Walking through a nanobody design against elongation factor 1-beta

The target is elongation factor 1-beta from the TACK group of archaea; the sequence shown may be a single domain of it.

Target sequence: MGKVLVLVRLLPEDVETTPETLLERVKEKLPEIYEVLRHQAEPIAFGLQALRMIIAMPEEYIGGTNELEEILSQVQGVSQVDVLNVSRAL

Starting nanobody, numbered straight along the chain: QVQLQESGGGLEQPGGSLRLSCATSGVASRPKNMGWYRQAPGKQRELVATFIDDFDPVYADFVEGRFTISRDNAKNTVYLQMNGLRPEDTAVYYCHALARARGVSTPGDYWGQGTQVTVSS

The structures here are computed models and every effect on binding is a prediction drawn from them, not a measurement.

The first design carries one substitution, Val58 to Arg, and its predicted affinity falls relative to the starting nanobody, which therefore remains the reference, meaning the best design so far. Val58 sits in CDR2, the second of the nanobody's three binding loops, where it packs against the target's Leu5. With arginine there, the model does not settle on a placement reliable enough to read new contacts from. A likely reason is that a long, charged side chain is a poor replacement for a small greasy one beside a leucine.

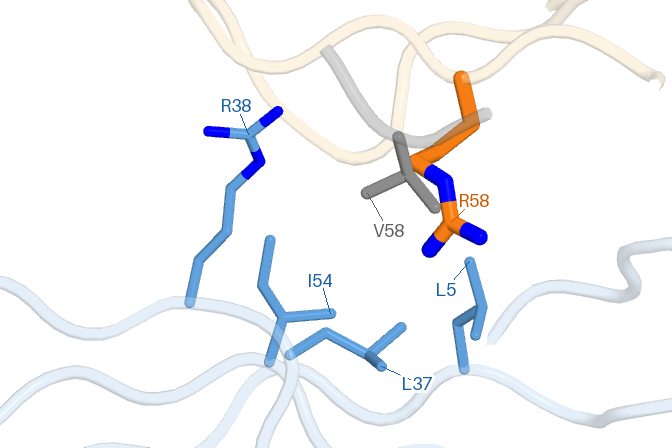
Val58 to Arg on the nanobody, with the old side chain in gray, the new one in orange, and the target's Leu5, Leu37, Arg38 and Ile54 in blue. The close-ups each come from a single predicted structure, whose polar contacts are dashed; the text goes by what most predictions agree on, which may be fewer bonds.

The second design combines three substitutions: Phe55 to Leu in CDR2, and Arg100 to Gln and Ser105 to Pro in CDR3. Predicted affinity decreases, and the reference stays as it was. In the reference, Phe55 covers a broad patch of the target, packing on Leu7, Arg38, His39, Gln40, Arg52 and Ile54, while Arg100 and Ser105 make no lasting contact with the target. The model offers no dependable pose for the triple variant. Phe55 is the only one of the three with contacts to lose, which makes it a natural suspect, but three changes made together cannot be told apart.

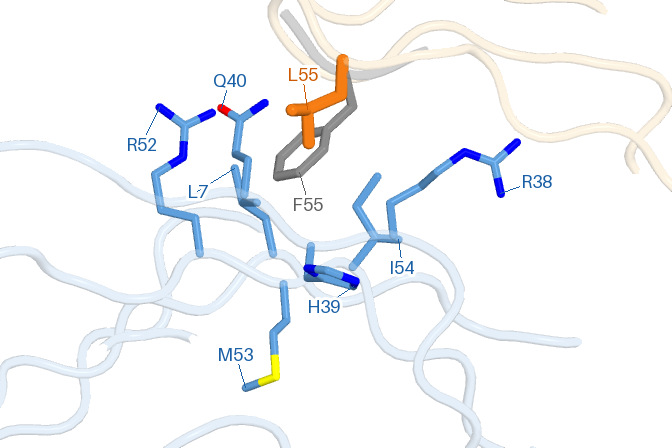
Phe55 to Leu, laid onto the earlier design's pose, with the target's Leu7, Arg38, His39, Gln40, Arg52, Met53 and Ile54.

The third design makes only the Phe55 to Leu substitution on the same reference. Predicted affinity falls here too, so the change is not kept. This shows that leucine at position 55 is enough by itself to weaken the prediction, though it leaves open what the two CDR3 changes contribute. The new contacts again cannot be read with confidence. Leucine is greasy like phenylalanine but shorter, so it probably covers less of that six-residue patch.

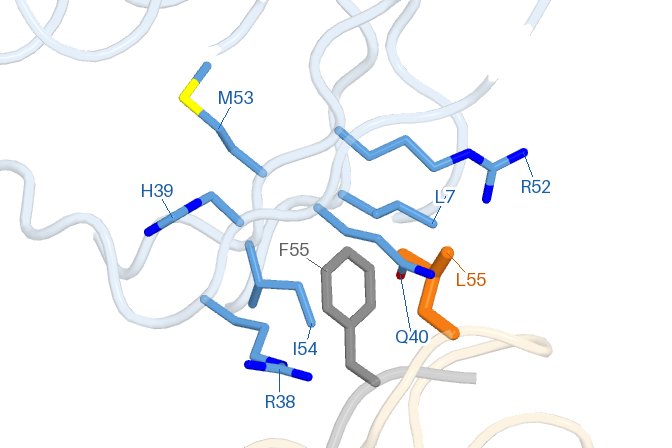
Phe55 to Leu as a single substitution, beside the target's Leu7, Arg38, His39, Gln40, Arg52, Met53 and Ile54.

In the fourth design the substitution is Phe55 to Pro. This also lowers the predicted affinity, and the reference keeps its phenylalanine. The side chain being replaced is the one that spreads over Leu7, Arg38, His39, Gln40, Arg52 and Ile54 of the target, and the model gives no trustworthy view of what proline does instead. Proline's compact ring has little reach, which plausibly leaves much of the patch uncovered.

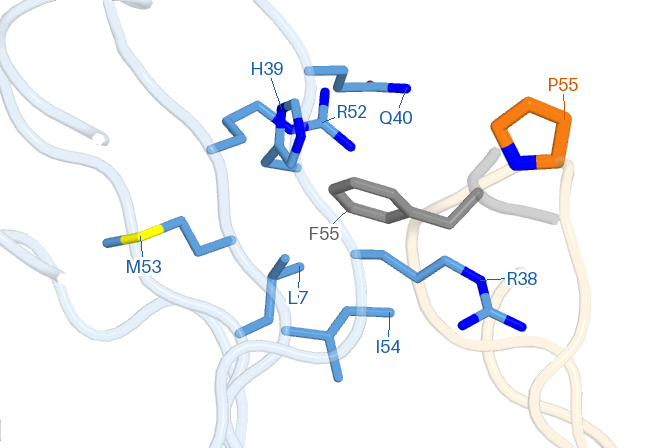
Phe55 to Pro, laid onto the earlier design's pose, near the target's Leu7, Arg38, His39, Gln40, Arg52, Met53 and Ile54.

The fifth design moves to CDR1 with Lys32 to Gln. Predicted affinity rises, so Gln32 is carried forward and this design becomes the reference. Lys32 has no steady contact with the target; Gln32 comes just close enough to graze the target's Leu84 and Asn85. Glutamine is polar and uncharged, which may suit a neighbor such as Asn85, but contacts this light account for only part of the gain at best.

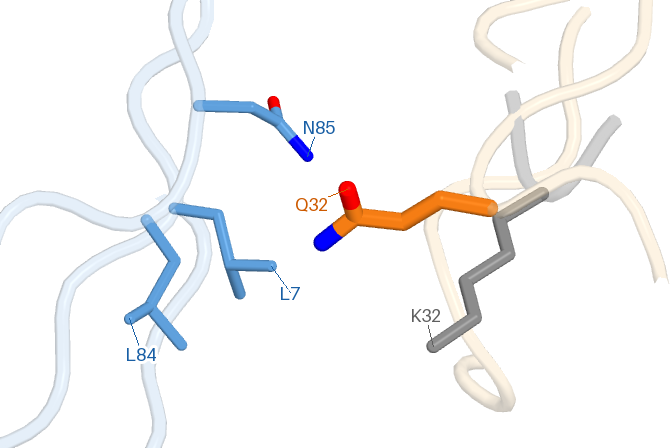
Lys32 to Gln in CDR1, with the target's Leu7, Leu84 and Asn85.

The sixth design, built on that new reference, has three substitutions: Gln32 to Leu, Asp53 to Gln and Phe55 to Leu. Its predicted affinity is lower, and none of the three is kept. Before the change, Gln32 lightly touches Leu84 and Asn85, Asp53 packs on the target's Leu7 and forms a salt bridge with its Arg52, and Phe55 covers its usual patch. No reliable pose shows what replaces these contacts. Swapping Asp53 for glutamine removes the negative charge that pairs with Arg52, and leucine at 55 has already done poorly alone, but the drop cannot be divided among the three.

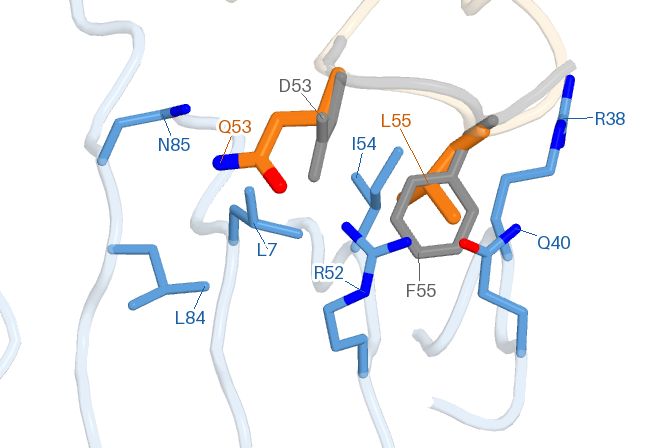
Phe55 to Leu and Asp53 to Gln, laid onto the earlier design's pose, with the target's Leu7, Arg38, Gln40, Arg52, Ile54, Leu84 and Asn85.

In the seventh design, Phe55 becomes Ser. The predicted affinity falls sharply, and the reference is unchanged. Phe55 supplies broad packing across Leu7, Arg38, His39, Gln40, Arg52 and Ile54, and the model cannot place the serine variant with confidence. Serine is both small and polar, so it can offer little of the greasy surface that phenylalanine provides, a reasonable explanation for the large loss.

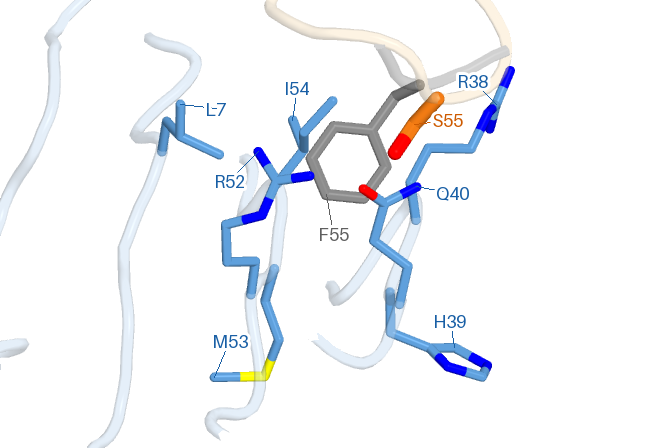
Phe55 to Ser, laid onto the earlier design's pose, with the target's Leu7, Arg38, His39, Gln40, Arg52, Met53 and Ile54.

The eighth design substitutes Asp53 to Val, and a large decrease in predicted affinity follows, so Asp53 stays. In the reference this CDR2 residue does two jobs, packing on the target's Leu7 and pairing its negative charge with the positive charge of Arg52. The valine variant has no pose firm enough to interpret. What is certain is that valine carries no charge and cannot form the salt bridge, which probably matters here.

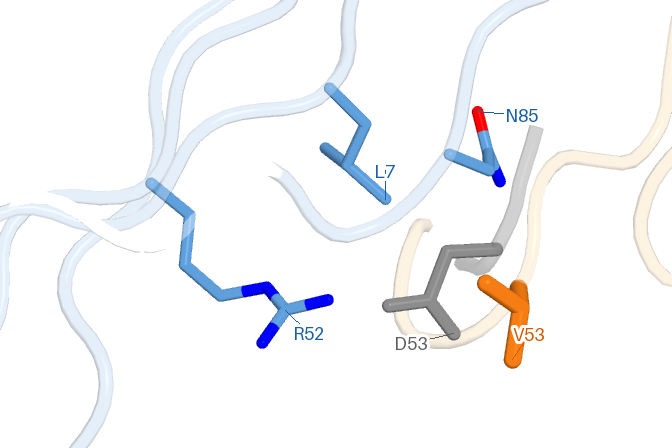
Asp53 to Val in CDR2, near the target's Leu7, Arg52 and Asn85.

The ninth design returns to position 55 with Phe55 to Met. Predicted affinity increases by a large margin; Met55 is kept, and this design is the new reference. Met55 packs on the same six target residues that Phe55 did: Leu7, Arg38, His39, Gln40, Arg52 and Ile54. Methionine is long, flexible and greasy, so it can plausibly hold the whole patch without an aromatic ring. Elsewhere, the backbone of Asp56 gains a hydrogen bond to Gln40, and the side chain of Asp109 gains hydrogen bonds to Ser87 and to the backbone of Arg88. Those additions may contribute, though contacts alone do not show why the gain is so large.

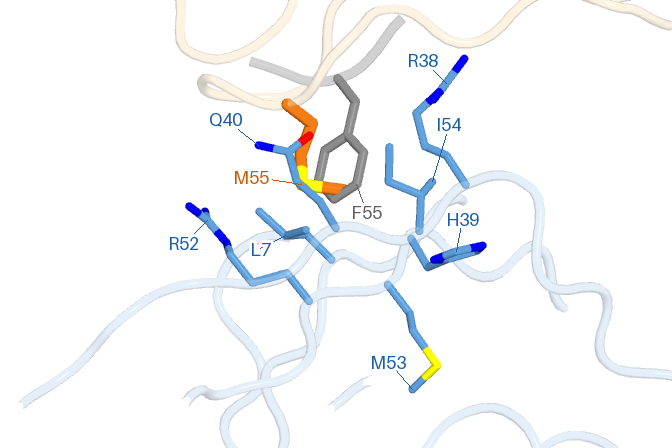
Phe55 to Met, with the target's Leu7, Arg38, His39, Gln40, Arg52, Met53 and Ile54.

The tenth design carries Leu98 to Lys in CDR3. Predicted affinity is essentially unchanged, and the reference keeps Leu98. That leucine packs on the target's Ser87, whereas Lys98 makes a hydrogen bond to the backbone of Val86. Around it, the nanobody's Asn33 gains a hydrogen bond to Ser87, Tyr37 gains one to the backbone of Arg88, and Leu47 now packs on Ala89. Against that, Tyr37 no longer packs on Leu90, the backbone of Asp56 loses its bond to Gln40, and Asp109 loses its bond to Ser87. Gains and losses seem roughly to cancel.

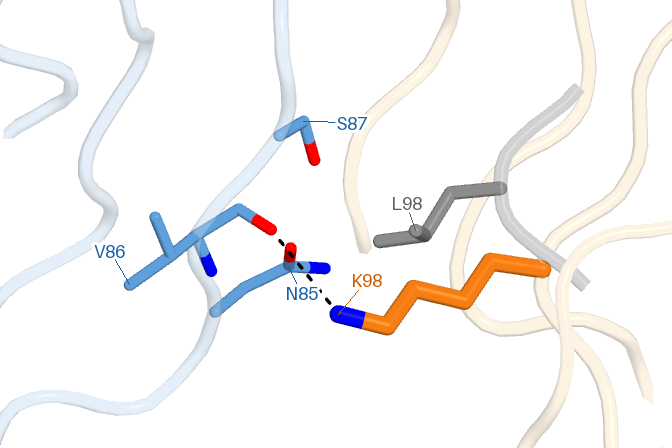
Leu98 to Lys in CDR3, with the target's Asn85, Val86 and Ser87.

The eleventh design starts from the same reference and joins Leu98 to Lys with Ser105 to Pro and Thr106 to Pro, all in CDR3. Predicted affinity rises, and all three substitutions are carried forward into a new reference. Lys98 now packs on the target's Asn85. Positions 105 and 106 have no steady target contact before or after. The striking change is at Gln32, which goes on to pack on Asn85, hydrogen bond with it, and hydrogen bond to the backbone of Leu84. In exchange, Tyr37 stops packing on Ala89 and Leu90, and Asp56 loses its backbone bond to Gln40. Since Lys98 alone made little difference, the prolines appear to matter, perhaps by stiffening the loop, but their separate shares are unknown.

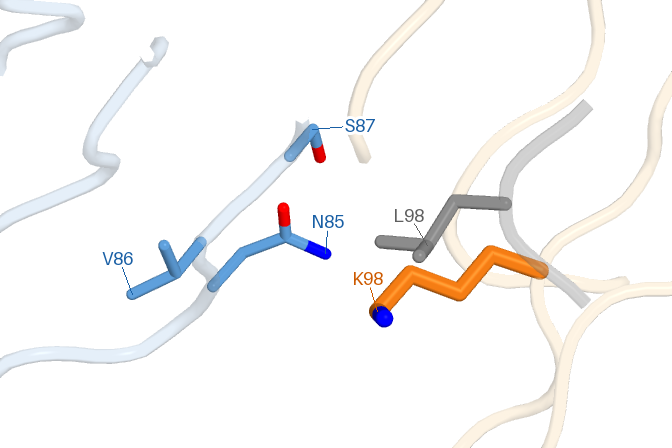
Leu98 to Lys, from the design that also carries Ser105 to Pro and Thr106 to Pro, with the target's Asn85, Val86 and Ser87.

The twelfth design substitutes Asp53 to Pro. Predicted affinity drops steeply, and Asp53 is retained. It is still packing on Leu7 and bridging to Arg52 in the reference, and the proline variant yields no pose that can be trusted. As with valine, the negative charge opposite Arg52 is gone, which offers a consistent explanation.

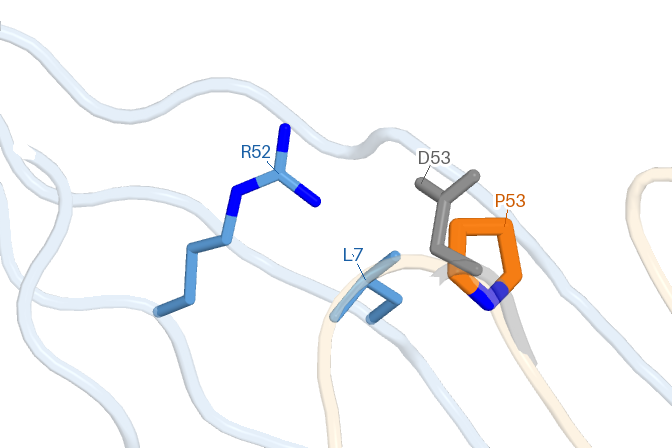
Asp53 to Pro, laid onto the earlier design's pose, with the target's Leu7 and Arg52.

The thirteenth design makes the Gln32 to Asn substitution, and its predicted affinity is far lower; Gln32 remains in the reference. Gln32 packs on Asn85 and hydrogen bonds both to it and to the backbone of Leu84, but Asn32 only skims Asn85. The nanobody's Arg100 picks up a hydrogen bond to the backbone of Leu84, while Asp53 loses its salt bridge with Arg52. Asparagine has the same amide group on a shorter side chain, so lost reach is the likeliest local cause.

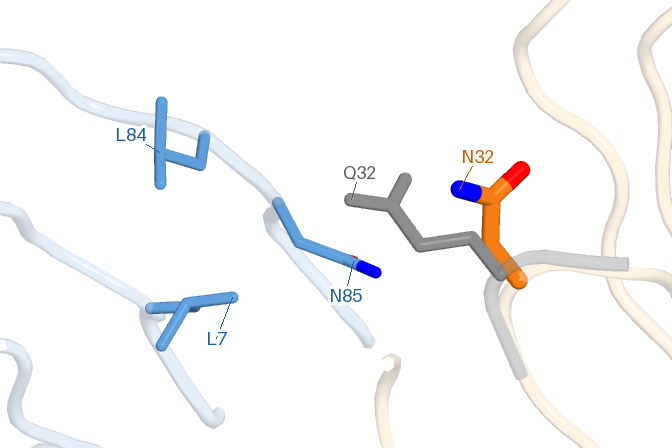
Gln32 to Asn in CDR1, with the target's Leu7, Leu84 and Asn85.

In the fourteenth design, Pro57 changes to Thr. A large fall in predicted affinity results, and the reference keeps its proline. Pro57 reaches the target's Arg38 through a backbone hydrogen bond, not through its side chain. No dependable pose shows whether threonine keeps that bond. Because proline is unusually rigid, it may help hold this part of CDR2 in shape, but the contacts do not settle the matter.

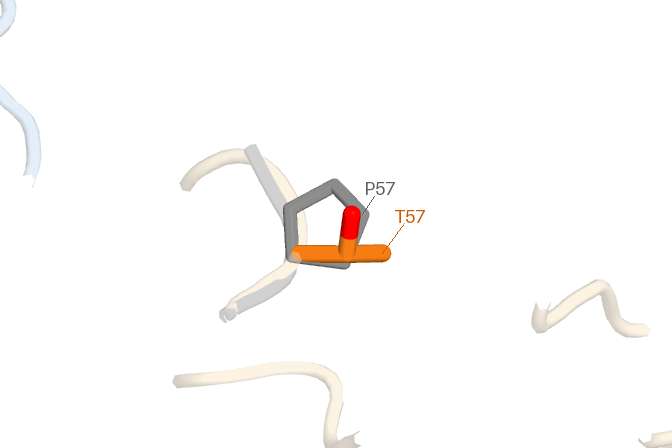
Pro57 to Thr in CDR2, where no target residue lies close enough to be drawn.

The fifteenth design reverses one earlier change, Lys98 to Leu, while keeping both CDR3 prolines. Predicted affinity decreases, so Lys98 stays. Leu98 still packs on Asn85, as lysine does. Tyr37 regains packing on Ala89, Gln44 gains a hydrogen bond to the backbone of the target's Met1, and the backbone of Asp56 gains one to Arg38. However, Gln32 loses its packing on Asn85 and both of its hydrogen bonds. That loss probably outweighs the gains, and it suggests that lysine's value at 98 depends on its surroundings.

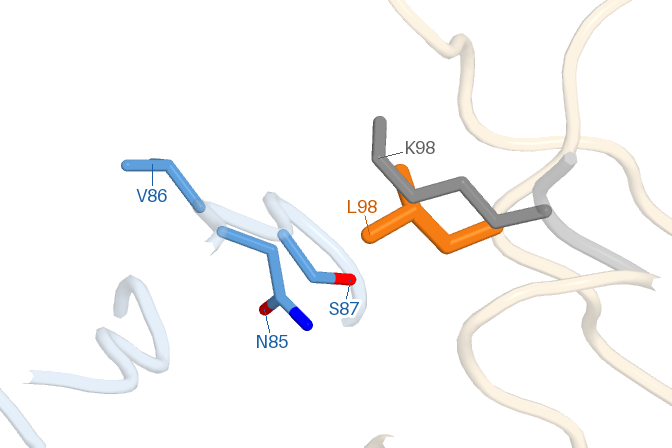
Lys98 to Leu in CDR3, with the target's Asn85, Val86 and Ser87.

The sixteenth design changes three neighbors in CDR2: Asp54 to Asn, Asp56 to Glu and Pro57 to Tyr. Predicted affinity falls sharply, and none of the changes is adopted. In the reference, Asp54 lightly touches Gln40, Asp56 lightly touches Arg38 and Ile54, and Pro57 makes its backbone bond to Arg38. The variant's own contacts cannot be read reliably. Losing Pro57 was costly by itself with threonine, so it may be costly here too, but the three effects remain tangled.

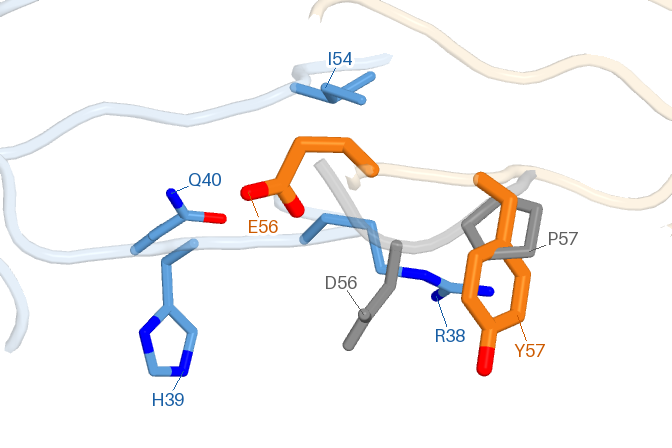
Asp56 to Glu and Pro57 to Tyr, laid onto the earlier design's pose, with the target's Arg38, His39, Gln40 and Ile54.

The best design overall is the eleventh, which carries Gln32, Met55, Lys98, Pro105 and Pro106. Its predicted affinity is far higher than that of the starting nanobody, and its modeled interface is a confident one.

Final nanobody: QVQLQESGGGLEQPGGSLRLSCATSGVASRPQNMGWYRQAPGKQRELVATFIDDMDPVYADFVEGRFTISRDNAKNTVYLQMNGLRPEDTAVYYCHAKARARGVPPPGDYWGQGTQVTVSS

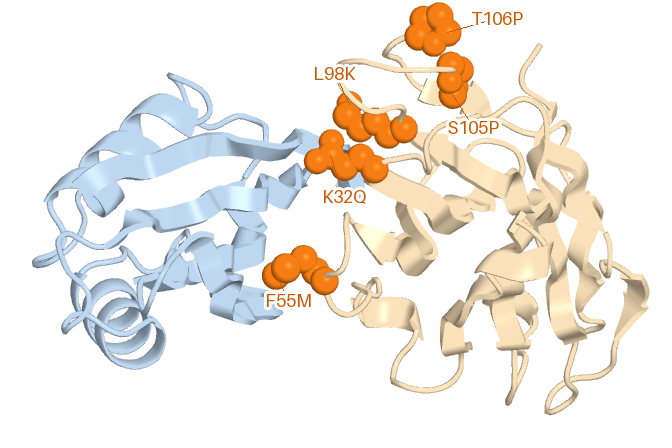
The whole final complex, with the target in pale blue, the nanobody in pale orange, and the side chains that differ from the start as orange spheres.

Taken together, the predictions favor a binder that lays CDR2 across the target's Leu5, Leu7, Arg38 to Gln40 and Arg52 to Ile54, while CDR1 and CDR3 meet Leu84 to Ser87. Position 55 carries much of this interface and favors a long, greasy side chain: methionine does best, phenylalanine is workable, and leucine, proline and serine all do worse. Position 53 favors aspartate, whose charge pairs with the target's Arg52; valine and proline are strongly disfavored, and glutamine fared poorly only in company with other changes. Position 58 should stay small and greasy against Leu5, since arginine lowers the prediction. Position 57 favors proline, though the reason is less certain.

At position 32, glutamine is favored for reaching Leu84 and Asn85: lysine is predicted to be weaker, asparagine much weaker, and leucine has been tried only within a losing combination. At position 98, lysine is favored alongside the prolines at 105 and 106, but is about equal to leucine without them. Those prolines touch nothing on the target, so any benefit is probably indirect, and it has not been separated between them. Asn33, Tyr37, Leu47 and Ile52 also contact the target in the final model, but no substitution tests them. The main things to avoid are short or polar side chains at 55, loss of the negative charge at 53, and a bulky charge at 58.